Alanine and glycine offer a binder very little to grip, while charged side chains are costly to pull away from water. This site on a bacterial 2-iminobutanoate/2-iminopropanoate deaminase presents both difficulties: it is a mostly helical surface where small residues lie among aspartates and arginines.

The target sequence is: MTIERLAGDARGRSRAVAYEGRVYTVATAADTTLDIAGQTAQTLAVIDRNLTDCGSNRTRILSATVYLVDITRKSEMDSVWNDWIGPDNWPQRACVGAALHGDTVVEITIVAAR

The starting design, a 92-residue minibinder that faces the site with four strands, is: REPDSVVVEPGFVAIFYRFSSKEAVRREGERALEDLRELVRRTEFARVSVNAYIHAGKKPWVFFYLYNRSLSREEAEELARAAIRVAEREIR

Predicted starting complex, target first:
């Protein structure tokens, strides 16, 4: 079976990988001047793009891990996530505090079915 | 009014607006989405998909995402300028 790799701009990593009916992707926001709600929205839009390019979509997400610089602001991220994911097809999810690069305040990694 | 944030890259344009009213973000966001879809349909950008992400919560916002994998940087820049002009008509 072939591993499909969706190239991004970053050296040493792909923006998405697909193998054996699974899609793996991770995203952050391009505009890090936005607050956590704005950065979450951009992150989720990039995830939509990466999933679509691999023949998937947000209704097929299996697992998500959300990394927040400030875990005490989880509810602000959740407000955006809950609107985006909608009332159905909820993945399993972890949300944890972590240091992130630069002014990035949220990073989300995704495994989805194809 | 001008967007609060614009991202332009090969393959996509993202346009972000903050709001103070849940009702306004729904109304104006939906109108802008319709106008953006008409913009791409009428032009060389007919292959571009247009989506809106509307948050009608405590700090309302709308985020427009215009995407086609094959857009060059130059095409994305042209699309961004046209899309911003269209969205500005509806977003007060």
């Amino acid at each position: 079976m072939t591993i499909e790799r969706l190239a991004g701009d970053a050296r040493g990593r792909s923006r998405a990988v697909a193998y054996e009916g699974r899609v793996y992707t991770v995203a952050t926001a391009a505009d890090t001047t936005l607050d956590i709600a704005g950065q979450t929205a951009q992150t989720l839009a990039v995830i939509d793009r990466n999933l679509t390019d691999c023949g998937s979509n947000r209704t097929r997400i299996l697992s998500a891990t959300v990394y927040l610089v400030d875990i005490t602001r989880k509810s602000e991220m959740d407000s955006v996530w809950n609107d985006w994911i909608g009332p159905d097809n909820w993945p399993q999810r972890a949300c944890v505090g972590a240091a992130l690069h630069g002014d990035t305040v949220v990073e989300i990694t995704i495994v989805a079915a194809r | 009014r001008e967007p609060d944030s614009v991202v332009v890259e090969p393959g996509f344009v993202a346009i972000f607006y903050r709001f103070s009213s849940k009702e306004a973000v729904r109304r104006e966001g939906e109108r802008a989405l319709e106008d953006l879809r008409e913009l791409v349909r009428r032009t060389e950008f007919a292959r571009v998909s247009v989506n809106a992400y509307i948050h009608a919560g405590k700090k309302p916002w709308v985020f427009f995402y215009l995407y086609n994998r094959s857009l060059s940087r130059e095409e994305a820049e042209e699309l961004a300028r046209a899309a911003i002009r269209v969205a500005e008509r509806e977003i007060r």

All structures and changes in binding described here come from computation, with none measured in the lab. Each mutant is made from and compared with the reference, the best design so far. Mutations are always in the binder.

F16Y, on strand 2, leaves predicted binding about the same. Phenylalanine and tyrosine both rest against the target's L34 and G38, so the ring appears to do the work and the added hydroxyl matters little. The starting design remains the reference.

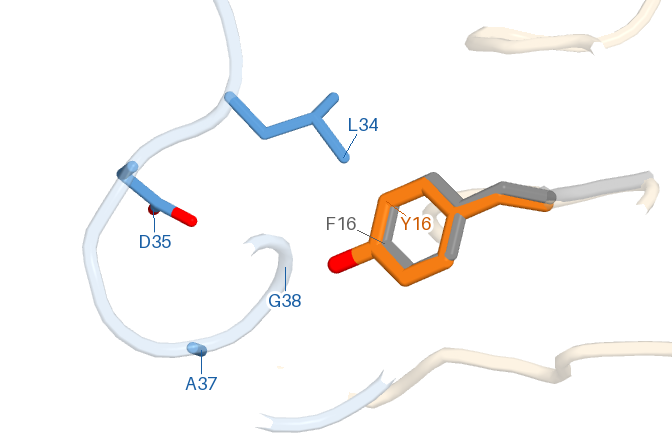
F16Y, with the old side chain in gray, the new one in orange, and target residues L34, D35, A37 and G38 in blue. Each close-up shows one of several predicted models, with close polar atoms joined by dashes; the discussion ignores those that don't recur across predictions.

Y53R, on strand 3, is about level with the reference by the score and is not kept. The tyrosine hydrogen-bonds to the target's D48 and lies against R58 and W84. Arginine instead forms a salt bridge with target D83, but brings its positive charge close to R58. Elsewhere, binder Y65 gains a hydrogen bond to D48, and binder H55 loses one to target S79. The gains and losses plausibly cancel.

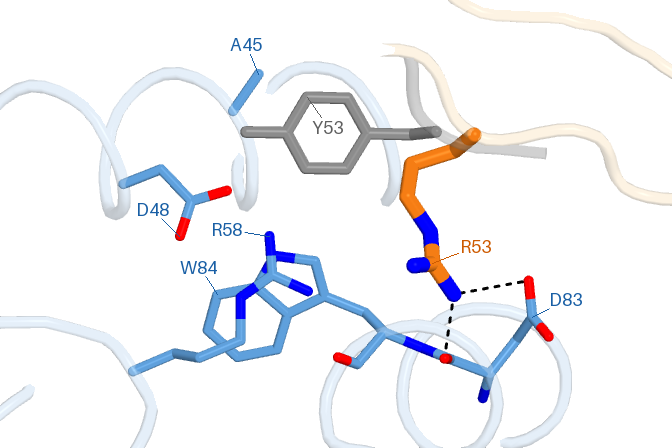
Y53R with target residues A45, D48, R58, D83 and W84.

The loop mutant R69F is predicted to bind worse. The arginine only grazes the target's D53, and the mutant cannot be placed reliably on the target. A positive charge near that aspartate may be useful, but so slight a contact does not fully explain the result.

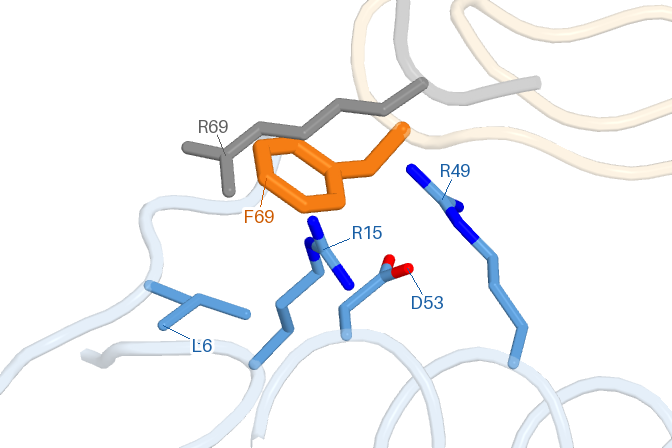
R69F with target residues L6, R15, R49 and D53.

F12D/F63H, on strands 2 and 4, is expected to reduce affinity. In the reference, F12 leans on the target's R49, and F63 covers A41, Q42 and A45. The model finds no dependable arrangement for the mutant complex. Replacing two hydrophobic rings with polar groups probably weakens the packing, though neither mutation can be blamed individually.

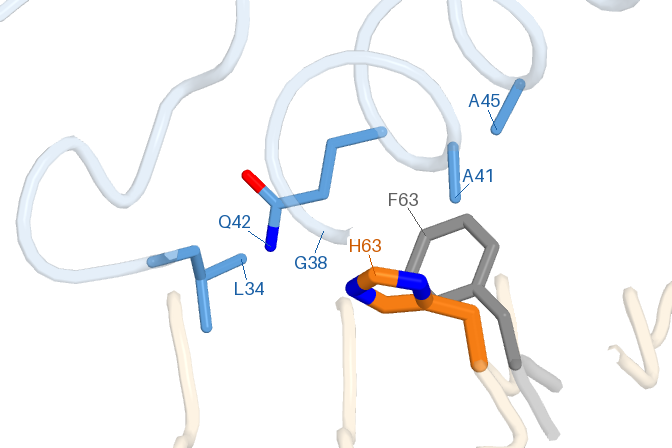
F63H with target residues L34, G38, A41, Q42 and A45.

W61F, on strand 4, is predicted to bind better. Tryptophan contacts the target's A41 and V80; phenylalanine keeps both and adds A37. Binder Y53 also settles against target V80 and D83, while binder Y65 takes over its hydrogen bond to D48. The smaller ring may fit this nonpolar patch more comfortably and let its neighbors adjust. This mutant becomes the reference.

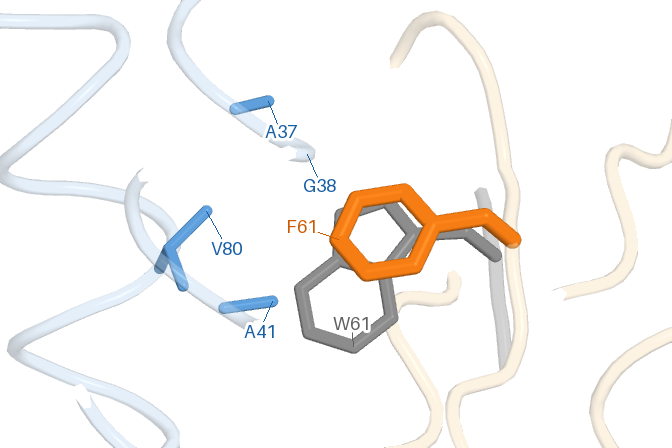
W61F with target residues A37, G38, A41 and V80.

With S5Q/A14I, on strands 1 and 2, predicted binding is far weaker. S5 hydrogen-bonds to the target's D31, whereas A14 has no consistent partner. Both replacements are larger, so a lost hydrogen bond or crowding could be responsible. The mutant's position on the target is too uncertain to tell, and the pair is dropped.

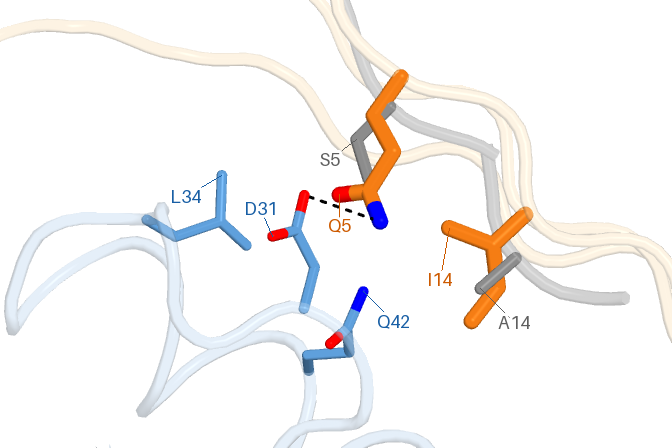
S5Q/A14I with target residues D31, L34 and Q42.

G11D, in a loop, makes no appreciable difference to predicted affinity. Glycine has no stable contact here, while aspartate forms a salt bridge with the target's R49. It also approaches the target's negatively charged D53, and contacts from binder Y65 to target R58 and binder Y67 to target T52 disappear. These costs may offset the new ion pair, and the glycine stays.

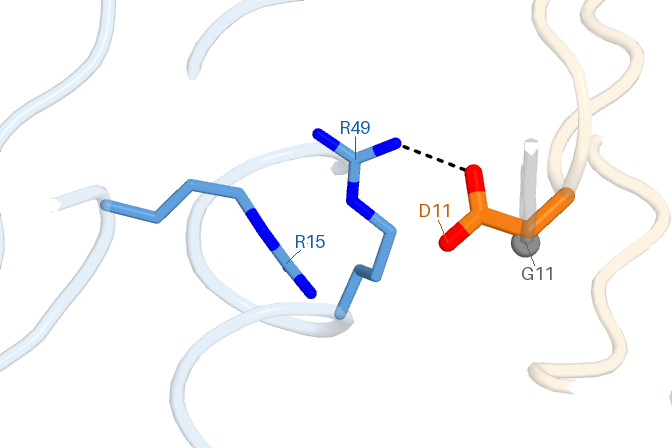
G11D with target residues R15 and R49.

V7E, on strand 1, is less likely to bind, by the model. Valine sits against the target's A30, which glutamate hardly reaches. Binder F12 also loses contact with target A45, and a new salt bridge from binder K59 to target D35 apparently does not compensate. An alanine methyl group has little to offer a carboxylate.

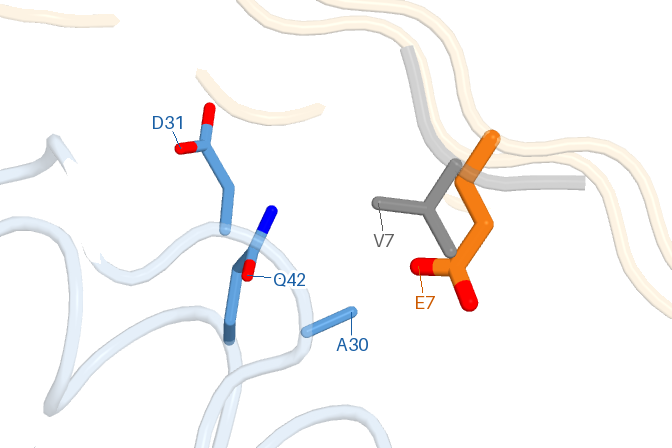
V7E with target residues A30, D31 and Q42.

F63L, on strand 4, is expected to enhance affinity greatly. Leucine touches the same target residues as phenylalanine, A41 and Q42, so the contacts alone do not explain the gain. A compact, branched side chain may simply sit against the helix better than a broad ring. The reference now carries W61F/F63L.

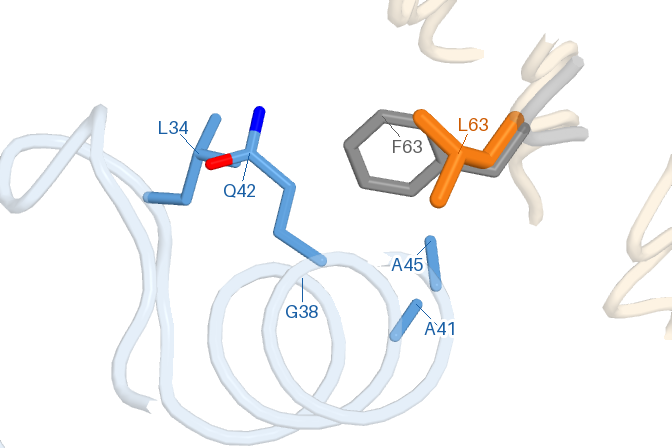
F63L with target residues L34, G38, A41, Q42 and A45.

Y65E, further along strand 4, is far inferior by the score. Tyrosine lies over the target's A45 and D48 and hydrogen-bonds to both D48 and R58, as its hydroxyl can donate and accept. Glutamate retains only the A45 contact and puts a negative charge beside D48. Several neighboring contacts rearrange too, but the lost hydrogen bonds and added repulsion are the likeliest causes.

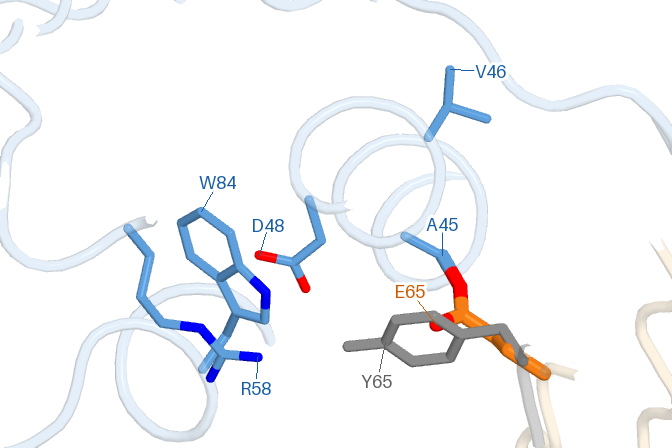
Y65E with target residues A45, V46, D48, R58 and W84.

Y67R, on the same strand, is predicted to bind worse. Tyrosine spans the target's D48, R49 and T52 and hydrogen-bonds to T52. Arginine keeps only the contact with R49, and binder R69 loses its hydrogen bond to the backbone of target D53. New contacts at binder S5 and H55 do not rescue the mutant. An extra positive charge may be unwelcome against R49.

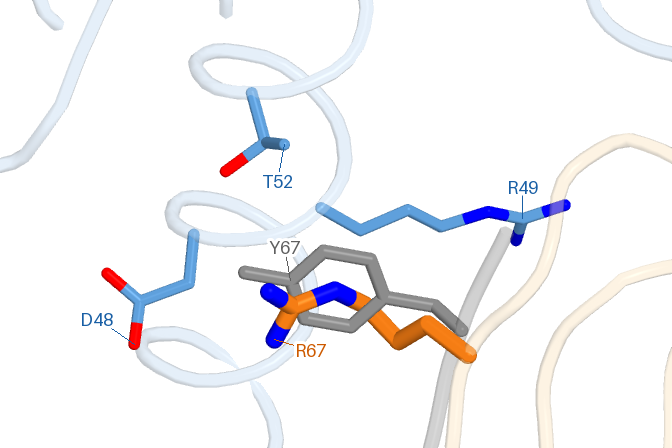
Y67R with target residues D48, R49 and T52.

For A14Q/Y53I, on strands 2 and 3, predicted binding is stronger. Glutamine reaches the target's Q42 from a previously idle position. Isoleucine gives up the tyrosine's contacts with target V80 and D83 to nestle against A41 and W84, a sensible setting for a hydrocarbon. Binder H55 picks up V80 and a hydrogen bond to D83, although binder Y67 loses its bond to T52. Either mutation or both could supply the gain, and both join the reference.

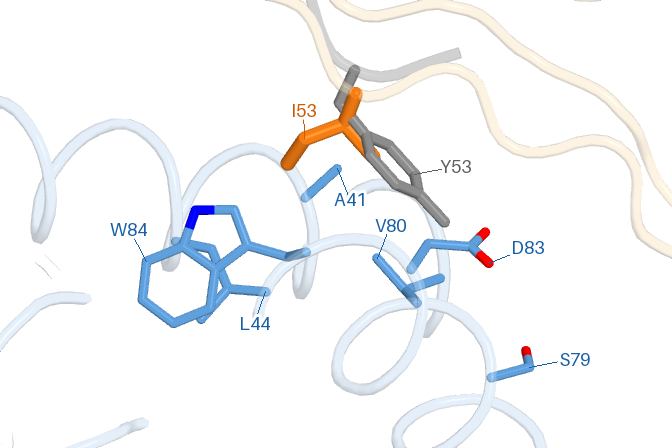
Y53I with target residues A41, L44, S79, V80, D83 and W84.

V7S/N51R, on strands 1 and 3, is about as likely to bind as the reference, by the model, and is not carried forward. Serine only brushes the target's A30, where valine sits snugly. N51 skims target D48 and R58, and arginine there brings a like charge near R58. Binder Y67 regains its hydrogen bond to T52, while binder R18 loses a salt bridge to target D35. The contacts do not readily explain the tie, but alongside V7E it hints that position 7 tolerates a small neutral residue better than an acid.

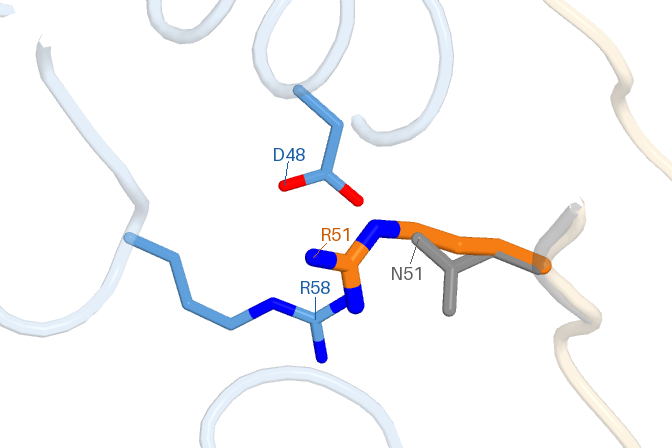
N51R with target residues D48 and R58.

E9R/F16D, on strands 1 and 2, is expected to reduce affinity sharply. Reversing the charge at position 9 removes a salt bridge with the target's R49 and leaves only a glancing contact with A30. At position 16, the ring covering target L34 and G38 gives way to an aspartate that scarcely meets L34. Binder S5, R18 and F61 lose contacts as well. Both mutations look chemically costly, and their shares cannot be separated.

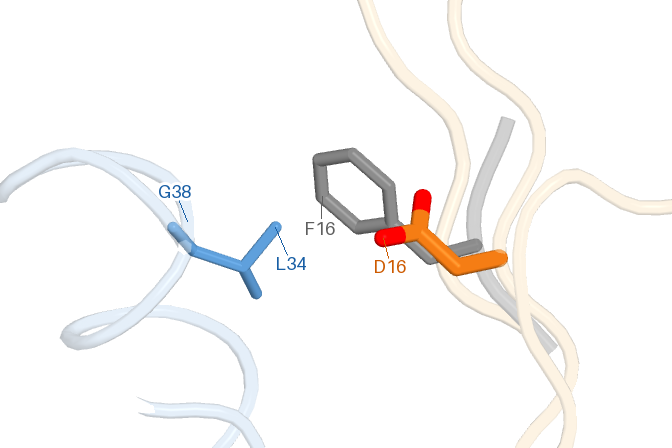
F16D with target residues L34 and G38.

Y67Q, on strand 4, leaves predicted binding essentially unchanged, so tyrosine stays. Like arginine before it, glutamine keeps the target's R49 and gives up D48 and T52. This suggests that arginine's charge or length matters more than the missing ring. The comparison is imperfect, however, because the current reference already lacks the hydrogen bond to T52.

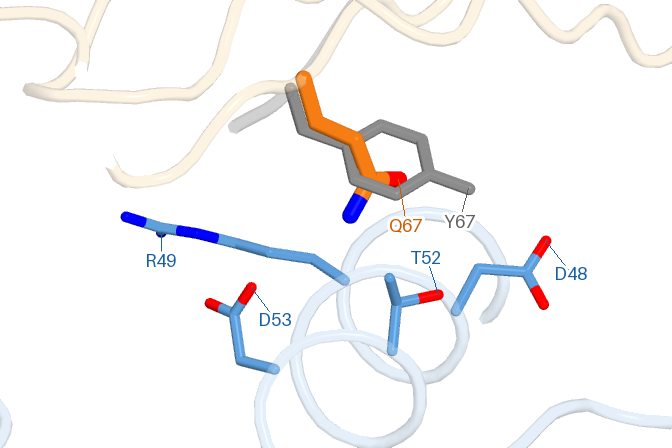
Y67Q with target residues D48, R49, T52 and D53.

F12Y/F16V, both on strand 2, is inferior by the score. At position 12, tyrosine keeps the target's V46 and R49 and adds a hydrogen bond to the V46 backbone, but loses A45. At position 16, valine makes only marginal contact with target L34 and Q42, leaving G38 uncovered. Binder Q14 gains hydrogen bonds to Q42, while binder E9 ends up near the like-charged target D9. Loss of the ring at 16 would fit the F16Y and E9R/F16D results, though F12Y may contribute.

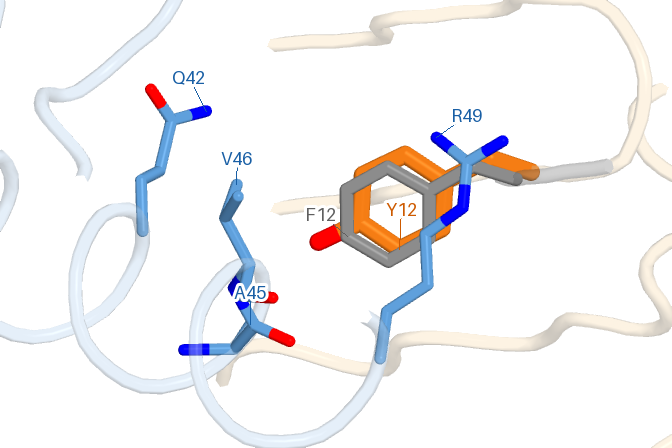
F12Y with target residues Q42, A45, V46 and R49.

The best design overall is A14Q/Y53I/W61F/F63L. It is predicted to bind far better than the start, and its interface is modelled with confidence.

Its sequence is: REPDSVVVEPGFVQIFYRFSSKEAVRREGERALEDLRELVRRTEFARVSVNAIIHAGKKPFVLFYLYNRSLSREEAEELARAAIRVAEREIR

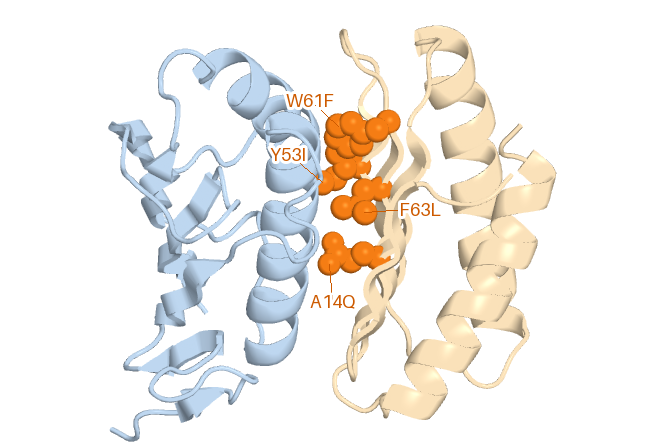
The whole final complex, with the target in pale blue, the binder in pale orange, and side chains that differ from the start as orange spheres.

For this target, the predictions favor a hydrophobic center of moderately sized side chains around its A41. Leucine at binder position 63 and phenylalanine at 61 have the clearest support, each outperforming a larger residue on its own. Isoleucine at 53, against target W84, and glutamine at 14, against Q42, are supported as a pair. On the flanks, the model appears to prefer an aromatic ring at 16, either phenylalanine or tyrosine, over target L34 and G38, and phenylalanine at 12 over A45, V46 and R49, although the evidence against alternatives comes from double mutants.

Among the polar contacts, the predictions favor tyrosine at 65, bridging target D48 and R58. The best design also pairs binder S5, E9, R18, H55 and R69 with target D31, R49, D35, D83 and D53, respectively. Position 67 accepts tyrosine or glutamine, but arginine is disfavored. The changes to avoid, by the model, are excess bulk at 61 and 63, acids in place of the packing residues at 7, 12, 16 and 65, and phenylalanine at 69. New salt bridges that also bring like charges together, as at 11 and 53, offer no predicted gain.